Biochemist: The target is the ribosome-associated heat shock protein implicated in recycling of the 50S subunit, from Synergistales.

Target sequence: MRLDKYLKLSCLVKRRSVAAEMIDAGAVRLNGRPVKPASDVSDGDIVSVAFPFRLVEARVISSDERALRRGEPAAEIVAERRLDPEKNPWDDQAESLQGGHK

Starting antibody Fv: VH: QVQLVESGGGVVRPGRSLRLSCAASGFTFSSYGLNWVRQAPGKGLEWVAYILYDGKYQYYRDSVKGRFTISRDDSKNTLYLQMNSLRTEDTAVYYCARRIATTDTVTGTWKYGMVWGLGTTVTVSS VL: DIVMTQSPLSLSVTPGEPASISCRSSQSDDDLGGDSPLDWYLQKPGHSPQLLIYLASDRASGVPDRFSGSGSGTEYTLKISRVEAEDVGVYYCMQRQLFTRTFGQGTKLEIK

Computed backbone of the complex, before any changes:
Amino acid sequence: MRLDKYLKLSCLVKRRSVAAEMIDAGAVRLNGRPVKPASDVSDGDIVSVAFPFRLVEARVISSDERALRRGEPAAEIVAERRLDPEKNPWDDQAESLQGGHK
Amino acid sequence: QVQLVESGGGVVRPGRSLRLSCAASGFTFSSYGLNWVRQAPGKGLEWVAYILYDGKYQYYRDSVKGRFTISRDDSKNTLYLQMNSLRTEDTAVYYCARRIATTDTVTGTWKYGMVWGLGTTVTVSS
Amino acid sequence: DIVMTQSPLSLSVTPGEPASISCRSSQSDDDLGGDSPLDWYLQKPGHSPQLLIYLASDRASGVPDRFSGSGSGTEYTLKISRVEAEDVGVYYCMQRQLFTRTFGQGTKLEIK
Repeated sequence: MRLDKYLKLSCLVKRRSVAAEMIDAGAVRLNGRPVKPASDVSDGDIVSVAFPFRLVEARVISSDERALRRGEPAAEIVAERRLDPEKNPWDDQAESLQGGHK
Repeated sequence: QVQLVESGGGVVRPGRSLRLSCAASGFTFSSYGLNWVRQAPGKGLEWVAYILYDGKYQYYRDSVKGRFTISRDDSKNTLYLQMNSLRTEDTAVYYCARRIATTDTVTGTWKYGMVWGLGTTVTVSS
Repeated sequence: DIVMTQSPLSLSVTPGEPASISCRSSQSDDDLGGDSPLDWYLQKPGHSPQLLIYLASDRASGVPDRFSGSGSGTEYTLKISRVEAEDVGVYYCMQRQLFTRTFGQGTKLEIK
């Protein structure tokens, strides 16, 4: 399934156009790697979504469109953390913002 | 200490162009997105534009889209606003701004603030 | 663009009395991970704006606890439990969308 469609159908992002915009702006990663809206999503993948104040990571339970449209579970949230909305969410040197948090 | 210093304002006639600059210091400039915000005399705050931390995407309020261009030069730690086809309603003080985050190392909690420049004045009149 | 509507636009308060300012958004933005990214700012006369509240209810650094924010979706409120003379200025709400931002028109607070 296309990543932008998966994000919408899983309700990780409400609108598909917003999901595509987030992916294009580099706010979404799949298995830790940069992606395109058309990137293919498979069961067991880790989708990371950087919202302005929050990073959400989810495991893909199902990428089957029929199952998701029937309301079957799409994703399991496996991690959440707070973000600085102005900062690069993927920068390993983000420690300077956090004052040495680890 | 995060600092933002705007420059490039002036008095121009409608239809002319200006380029504003914002010199930044005290933070890793290339890691942050930045904003332009304006305030017309006696009026409220109005967001103008945002540029993503890597400069790849720019976002504008509808009233300036197609006329204004936000850009950044990370080698100079400088944010820009190119303003073309200026109108009288663009008359304002222009600020660059970013949110800052600090931690209290004793409590481990996050607190947020803002850094604003002092602004640069743009006057568009006949 | 989203429209942010503040009410009232002007407020005159006796020192020591409470004040309440509301902000209504034309659109709820629940594409932001369940957060309510609504800020409140105070611009004192002759100064740059300062952040008071972020995420609808969290106080910014150095902001006294007499300031409180609440709300979600399209309705938000800033309350000042006891207005002091230094609270004079213009209060703005600002809703952060994914990549854009929208200020309310402002509420001028004066002392009676």

Structural biologist: All structures here, and all verdicts on whether binding rises, falls or holds, are computed rather than measured.

Biochemist: Numbering each chain sequentially, what does light-chain Gly33Asp in CDR-L1 do?

Structural biologist: Predicted binding is far weaker. The glycine only grazes target Phe51 and Arg54, and the variant cannot be placed reliably. There may be little room for a side chain here.

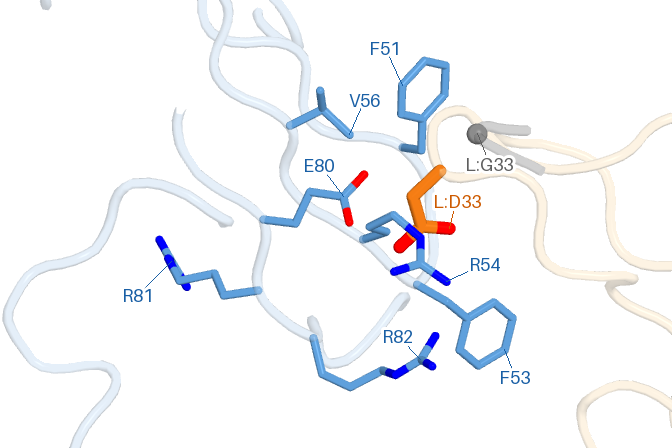
Light-chain Gly33Asp overlaid on the earlier pose near target Phe51 and Arg54, with the old residue gray, the new orange and the target blue. Only one of the repeated predictions is pictured each time, with dashes for its possible hydrogen bonds; a bond that most other predictions lack is treated as absent in the text.

Biochemist: And heavy-chain Gly113Ala with light-chain Arg96Tyr?

Structural biologist: That is expected to be a much weaker binder. Gly113 in CDR-H3 has no steady contact, whereas Arg96 in CDR-L3 rests on target Pro52 and Pro85, hydrogen-bonds to the latter's backbone and pairs with Glu86. Losing those could matter, but the new pose is uncertain and either change could be responsible.

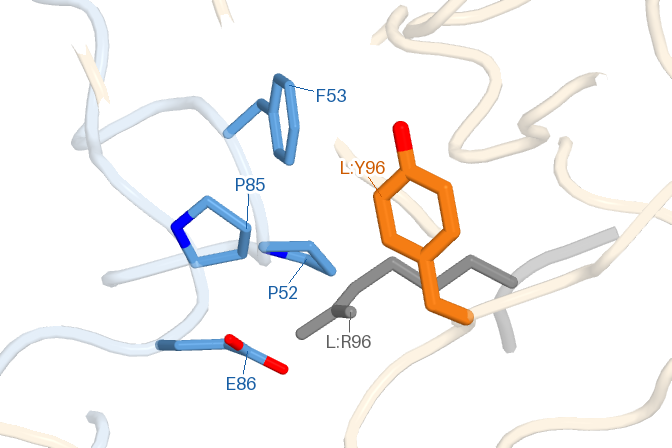
Light-chain Arg96Tyr with target Pro52, Pro85 and Glu86.

Biochemist: What about light-chain Leu55Asp in CDR-L2?

Structural biologist: Predicted binding is weaker. The leucine lies against target Phe53. No dependable pose emerges for aspartate, but a charge probably suits that aromatic ring poorly.

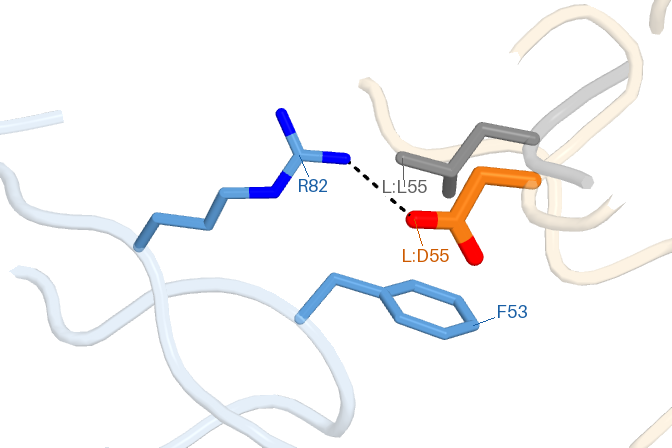
Light-chain Leu55Asp with target Phe53 and Arg82.

Biochemist: How does light-chain Leu98Ile/Phe99Arg in CDR-L3 fare?

Structural biologist: It is expected to be a far weaker binder. Leu98 covers target Met22 and Pro52, and Phe99 meets helix residues Glu21 and Ala25. New branching and charge may spoil that fit, though the variant's placement is unresolved.

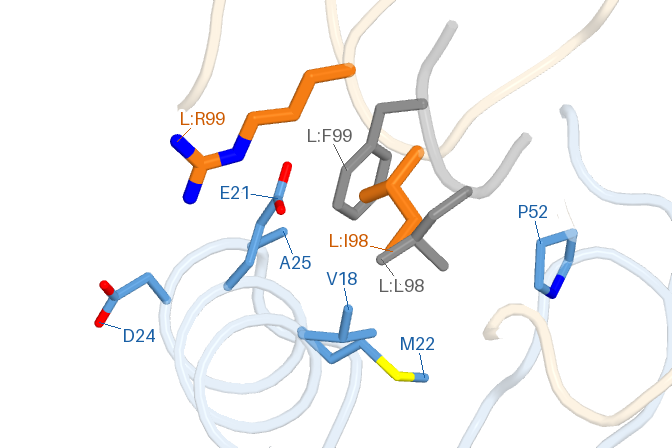
Light-chain Leu98Ile/Phe99Arg with target Glu21, Met22, Ala25 and Pro52.

Biochemist: And heavy-chain Tyr32Phe/Tyr53Thr?

Structural biologist: Predicted binding is much weaker. Tyr32 in CDR-H1 touches target Glu86 and Lys87, and Tyr53 in CDR-H2 touches target Asn88 and Pro89. One loses a hydroxyl and the other its ring, and without a trustworthy pose I cannot separate their effects.

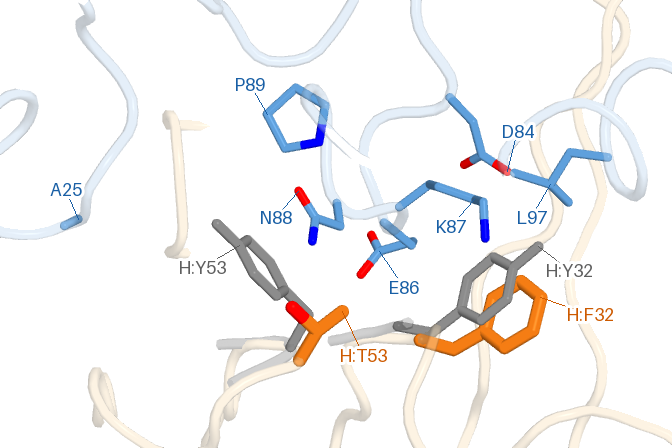
Heavy-chain Tyr32Phe/Tyr53Thr overlaid on the earlier pose, with target Glu86 through Pro89.

Biochemist: What happens with heavy-chain Tyr57Phe in CDR-H2?

Structural biologist: Predicted binding is about the same. The ring stays against target Asp24 and Ala25 but loses its hydrogen bond to the Asp24 backbone, which therefore seems dispensable. The starting antibody remains the working design.

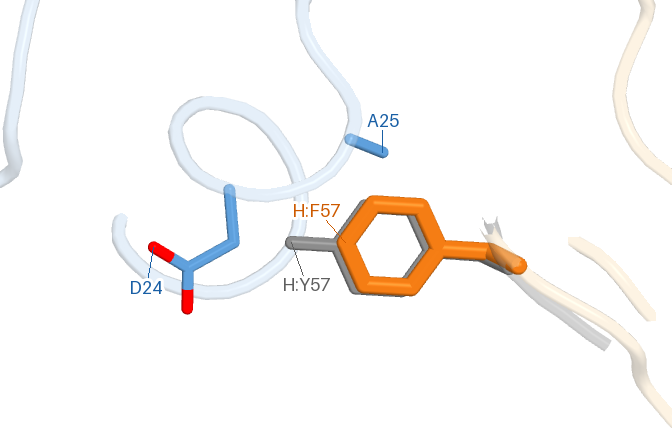
Heavy-chain Tyr57Phe with target Asp24 and Ala25.

Biochemist: And heavy-chain Tyr57Lys/Asp104Thr?

Structural biologist: This is expected to be a far stronger binder, and it becomes the working design. Lys57 keeps the packing against target Asp24 and Ala25 and trades the backbone hydrogen bond for a salt bridge to Asp24. Heavy-chain Asn35 and Arg99 also gain hydrogen bonds to target Glu86. Position 104 in CDR-H3 has no stable contact either way, so the bridge is a plausible explanation, but the trial does not isolate it.

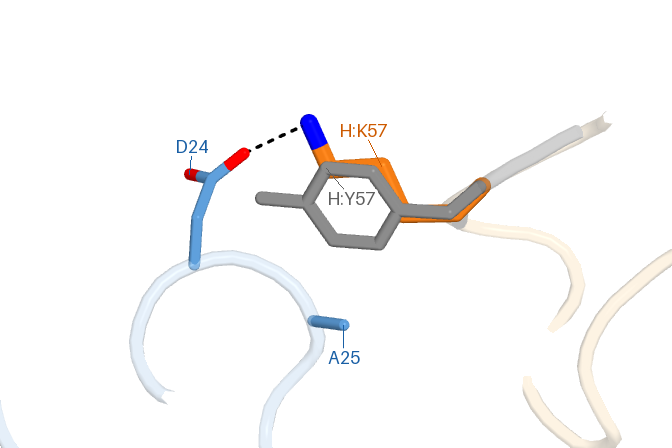
Heavy-chain Tyr57Lys with target Asp24 and Ala25.

Biochemist: What about heavy-chain Tyr112Phe with light-chain Asp35Ile?

Structural biologist: Predicted binding is weaker than the working design's. Position 112 in CDR-H3 loses its hydrogen bond to the target Leu83 backbone. In CDR-L1, Asp35's salt bridges to target Arg54 and Arg82 give way to packing against Phe53 and Arg54. Light-chain Asp58 picks up Arg82, apparently without making up the difference.

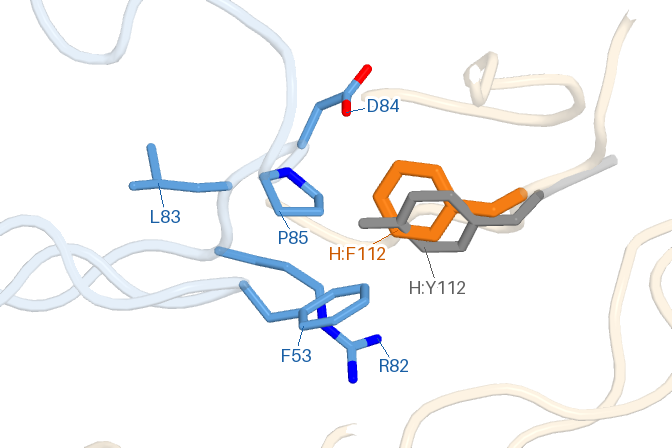
Heavy-chain Tyr112Phe with target Phe53, Leu83 and Asp84.

Biochemist: And heavy-chain Gly33His in CDR-H1?

Structural biologist: It is expected to be a weaker binder. Histidine keeps the backbone hydrogen bond to target Glu86 and adds packing there. However, heavy-chain Arg99 loses its bond to Glu86 and heavy-chain Tyr53 leaves target Pro89, suggesting that the bulk disturbs its neighbours.

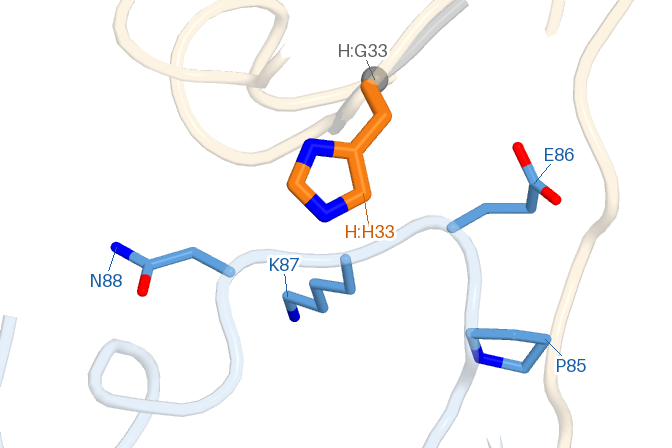
Heavy-chain Gly33His with target Pro85 through Asn88.

Biochemist: What does heavy-chain Thr109Trp/Trp110Ser in CDR-H3 do?

Structural biologist: Predicted binding is weaker. In the working design, Trp110 lies along target Arg82, Leu83 and Asp84. Serine holds none of these, and the previously unengaged position 109 reaches only Arg82. Heavy-chain Tyr112 also loses its bond to target Leu83, so the relocated ring seems a poor substitute.

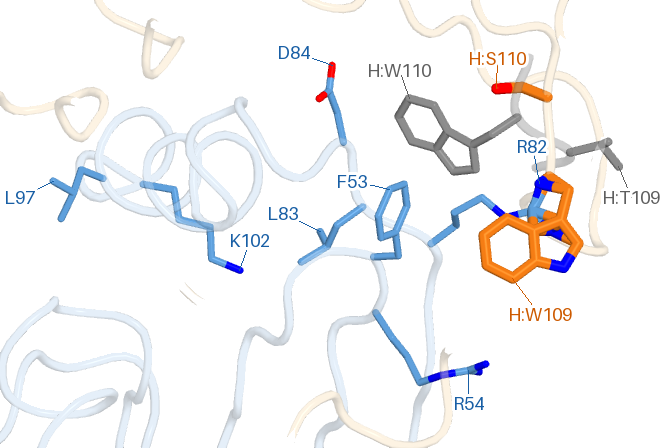
Heavy-chain Thr109Trp/Trp110Ser with target Arg82, Leu83 and Asp84.

Biochemist: And heavy-chain Thr107Glu in the same loop?

Structural biologist: Predicted binding is essentially unchanged. Neither residue engages the target steadily, and the change is not kept.

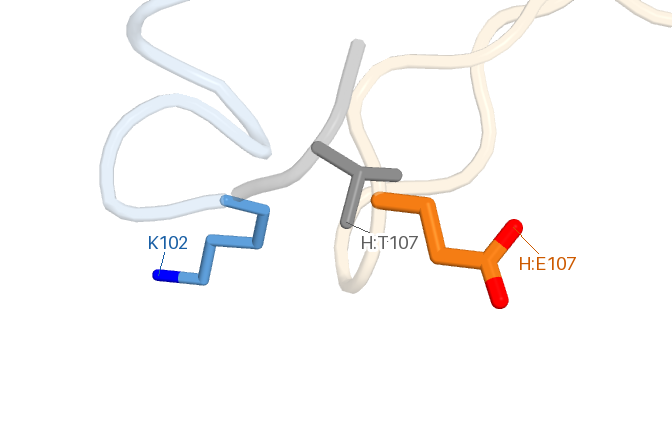
Heavy-chain Thr107Glu with target Lys102.

Biochemist: How about heavy-chain Thr107Trp with light-chain Asp30Trp?

Structural biologist: That variant is expected to be a weaker binder. Neither tryptophan settles on the target, and Asp30 in CDR-L1 gives up its salt bridge to target Lys14. Bridges from light-chain Asp31 to target Arg15 and light-chain Arg96 to target Glu86 also go. I suspect position 30, though tryptophan at 107 could contribute.

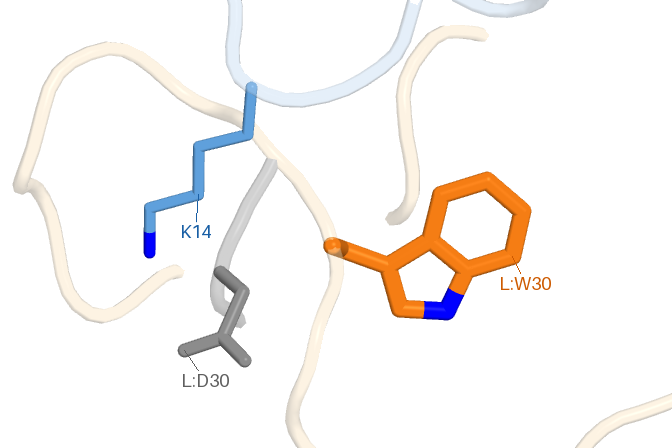
Light-chain Asp30Trp with target Lys14.

Biochemist: And light-chain Arg96Leu?

Structural biologist: Predicted binding is stronger, and the change joins the working design. Leucine gives up the salt bridge to target Glu86 but keeps Pro85 and adds Pro52, while light-chain Arg101 still pairs with Glu86. A compact hydrophobic side chain probably suits these prolines. The earlier tyrosine may have been too large, or hurt by its accompanying change.

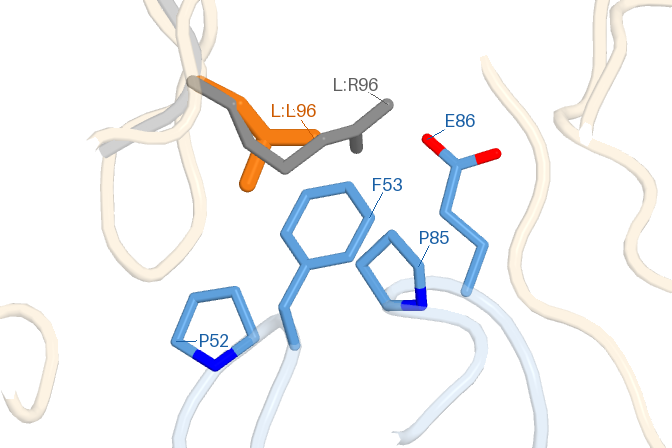
Light-chain Arg96Leu with target Pro52, Pro85 and Glu86.

Biochemist: What about heavy-chain Tyr50Asp in CDR-H2?

Structural biologist: It is expected to be a weaker binder. Tyrosine leans against target Glu86, while aspartate makes no lasting contact. It is shorter, and its charge may also repel the glutamate.

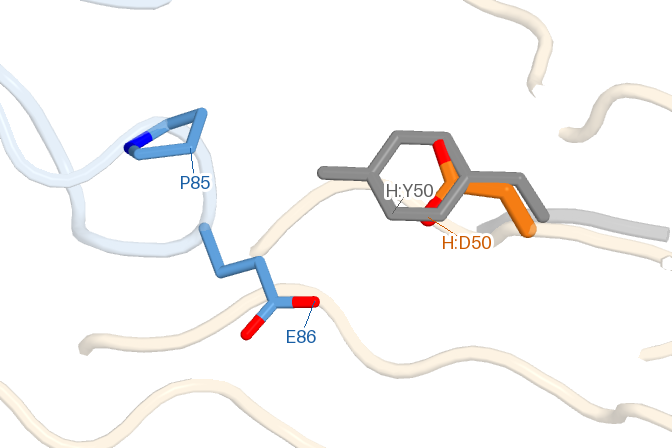
Heavy-chain Tyr50Asp with target Pro85 and Glu86.

Biochemist: And heavy-chain Ser31Asp/Tyr112Phe?

Structural biologist: Predicted binding holds about level, so neither is kept. Position 31 in CDR-H1 retains its backbone hydrogen bond to target Asn88 but brings a like charge near target Asp91. Phe112 loses the bond to target Leu83, keeps Phe53 and adds Asp84 and Pro85. This hints that light-chain Asp35Ile was the costlier partner of Tyr112Phe earlier.

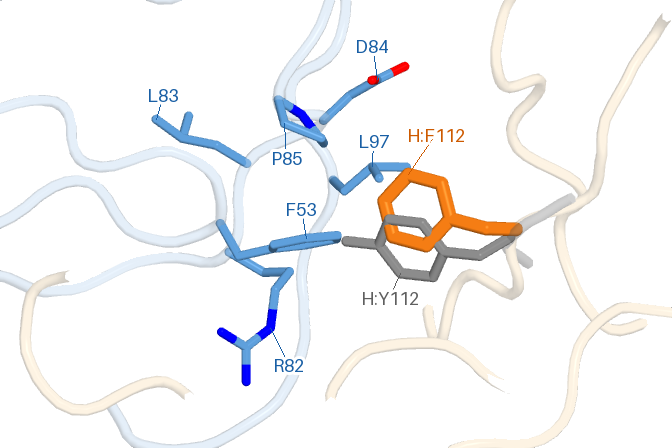
Heavy-chain Tyr112Phe with target Phe53, Leu83, Asp84 and Pro85.

Biochemist: What does heavy-chain Tyr53Ser with light-chain Asp30Gln do?

Structural biologist: Predicted binding is weaker. Tyr53 covers target Asn88 and Pro89, whereas serine just brushes Asn88. Gln30 rests against target Lys14, which the aspartate hardly reaches in this working design. The missing ring seems the likelier cause, as with Tyr53Thr, although neither change appears alone.

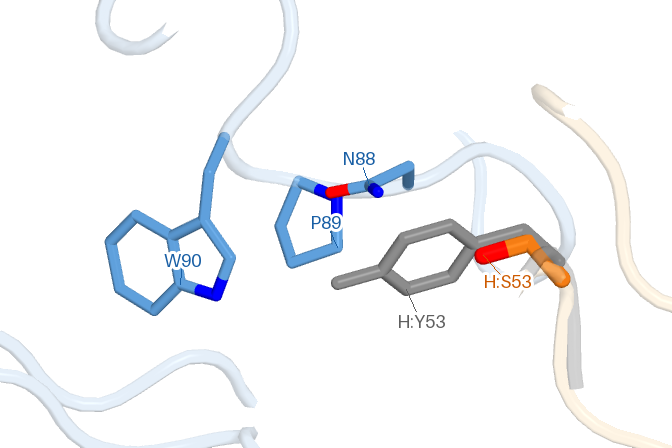
Heavy-chain Tyr53Ser with target Asn88, Pro89 and Trp90.

Biochemist: Which design comes out best overall?

Structural biologist: The one carrying heavy-chain Tyr57Lys/Asp104Thr and light-chain Arg96Leu. It is expected to be a far stronger binder than the start, and its interface is modelled with confidence.

Its sequence: VH: QVQLVESGGGVVRPGRSLRLSCAASGFTFSSYGLNWVRQAPGKGLEWVAYILYDGKKQYYRDSVKGRFTISRDDSKNTLYLQMNSLRTEDTAVYYCARRIATTTTVTGTWKYGMVWGLGTTVTVSS VL: DIVMTQSPLSLSVTPGEPASISCRSSQSDDDLGGDSPLDWYLQKPGHSPQLLIYLASDRASGVPDRFSGSGSGTEYTLKISRVEAEDVGVYYCMQLQLFTRTFGQGTKLEIK

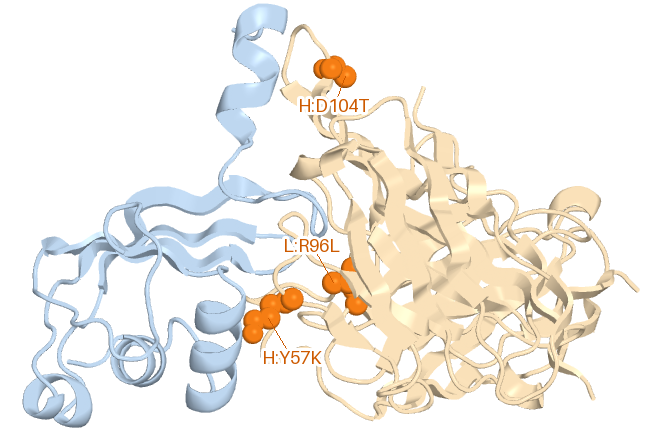
The whole final complex, with the target pale blue, the binder pale orange and side chains differing from the start as orange spheres.

Biochemist: So what does this target want from a binder?

Structural biologist: The predictions favor hydrophobic packing flanked by matched charges. Light-chain Leu32, Pro37, Leu55, Leu96 and Leu98 cover target Met22, Pro52, Phe53 and Pro85, with light-chain Phe99 against the helix. Light-chain Asp31 and Asp35 supply acids for target Arg15, Arg54 and Arg82, while heavy-chain Lys57 and light-chain Arg101 supply bases for target Asp24 and Glu86.

Along the target loop from Arg82 to Pro89, they favor backbone hydrogen bonds from heavy-chain positions 31 and 33, and aromatic rings at heavy-chain 50, 112 and probably 53 and 110. They argue against replacing Gly33 in either chain with something larger, putting aspartate at light-chain 55 or heavy-chain 50 and, less certainly, swapping the CDR-L1 acids for hydrophobic residues.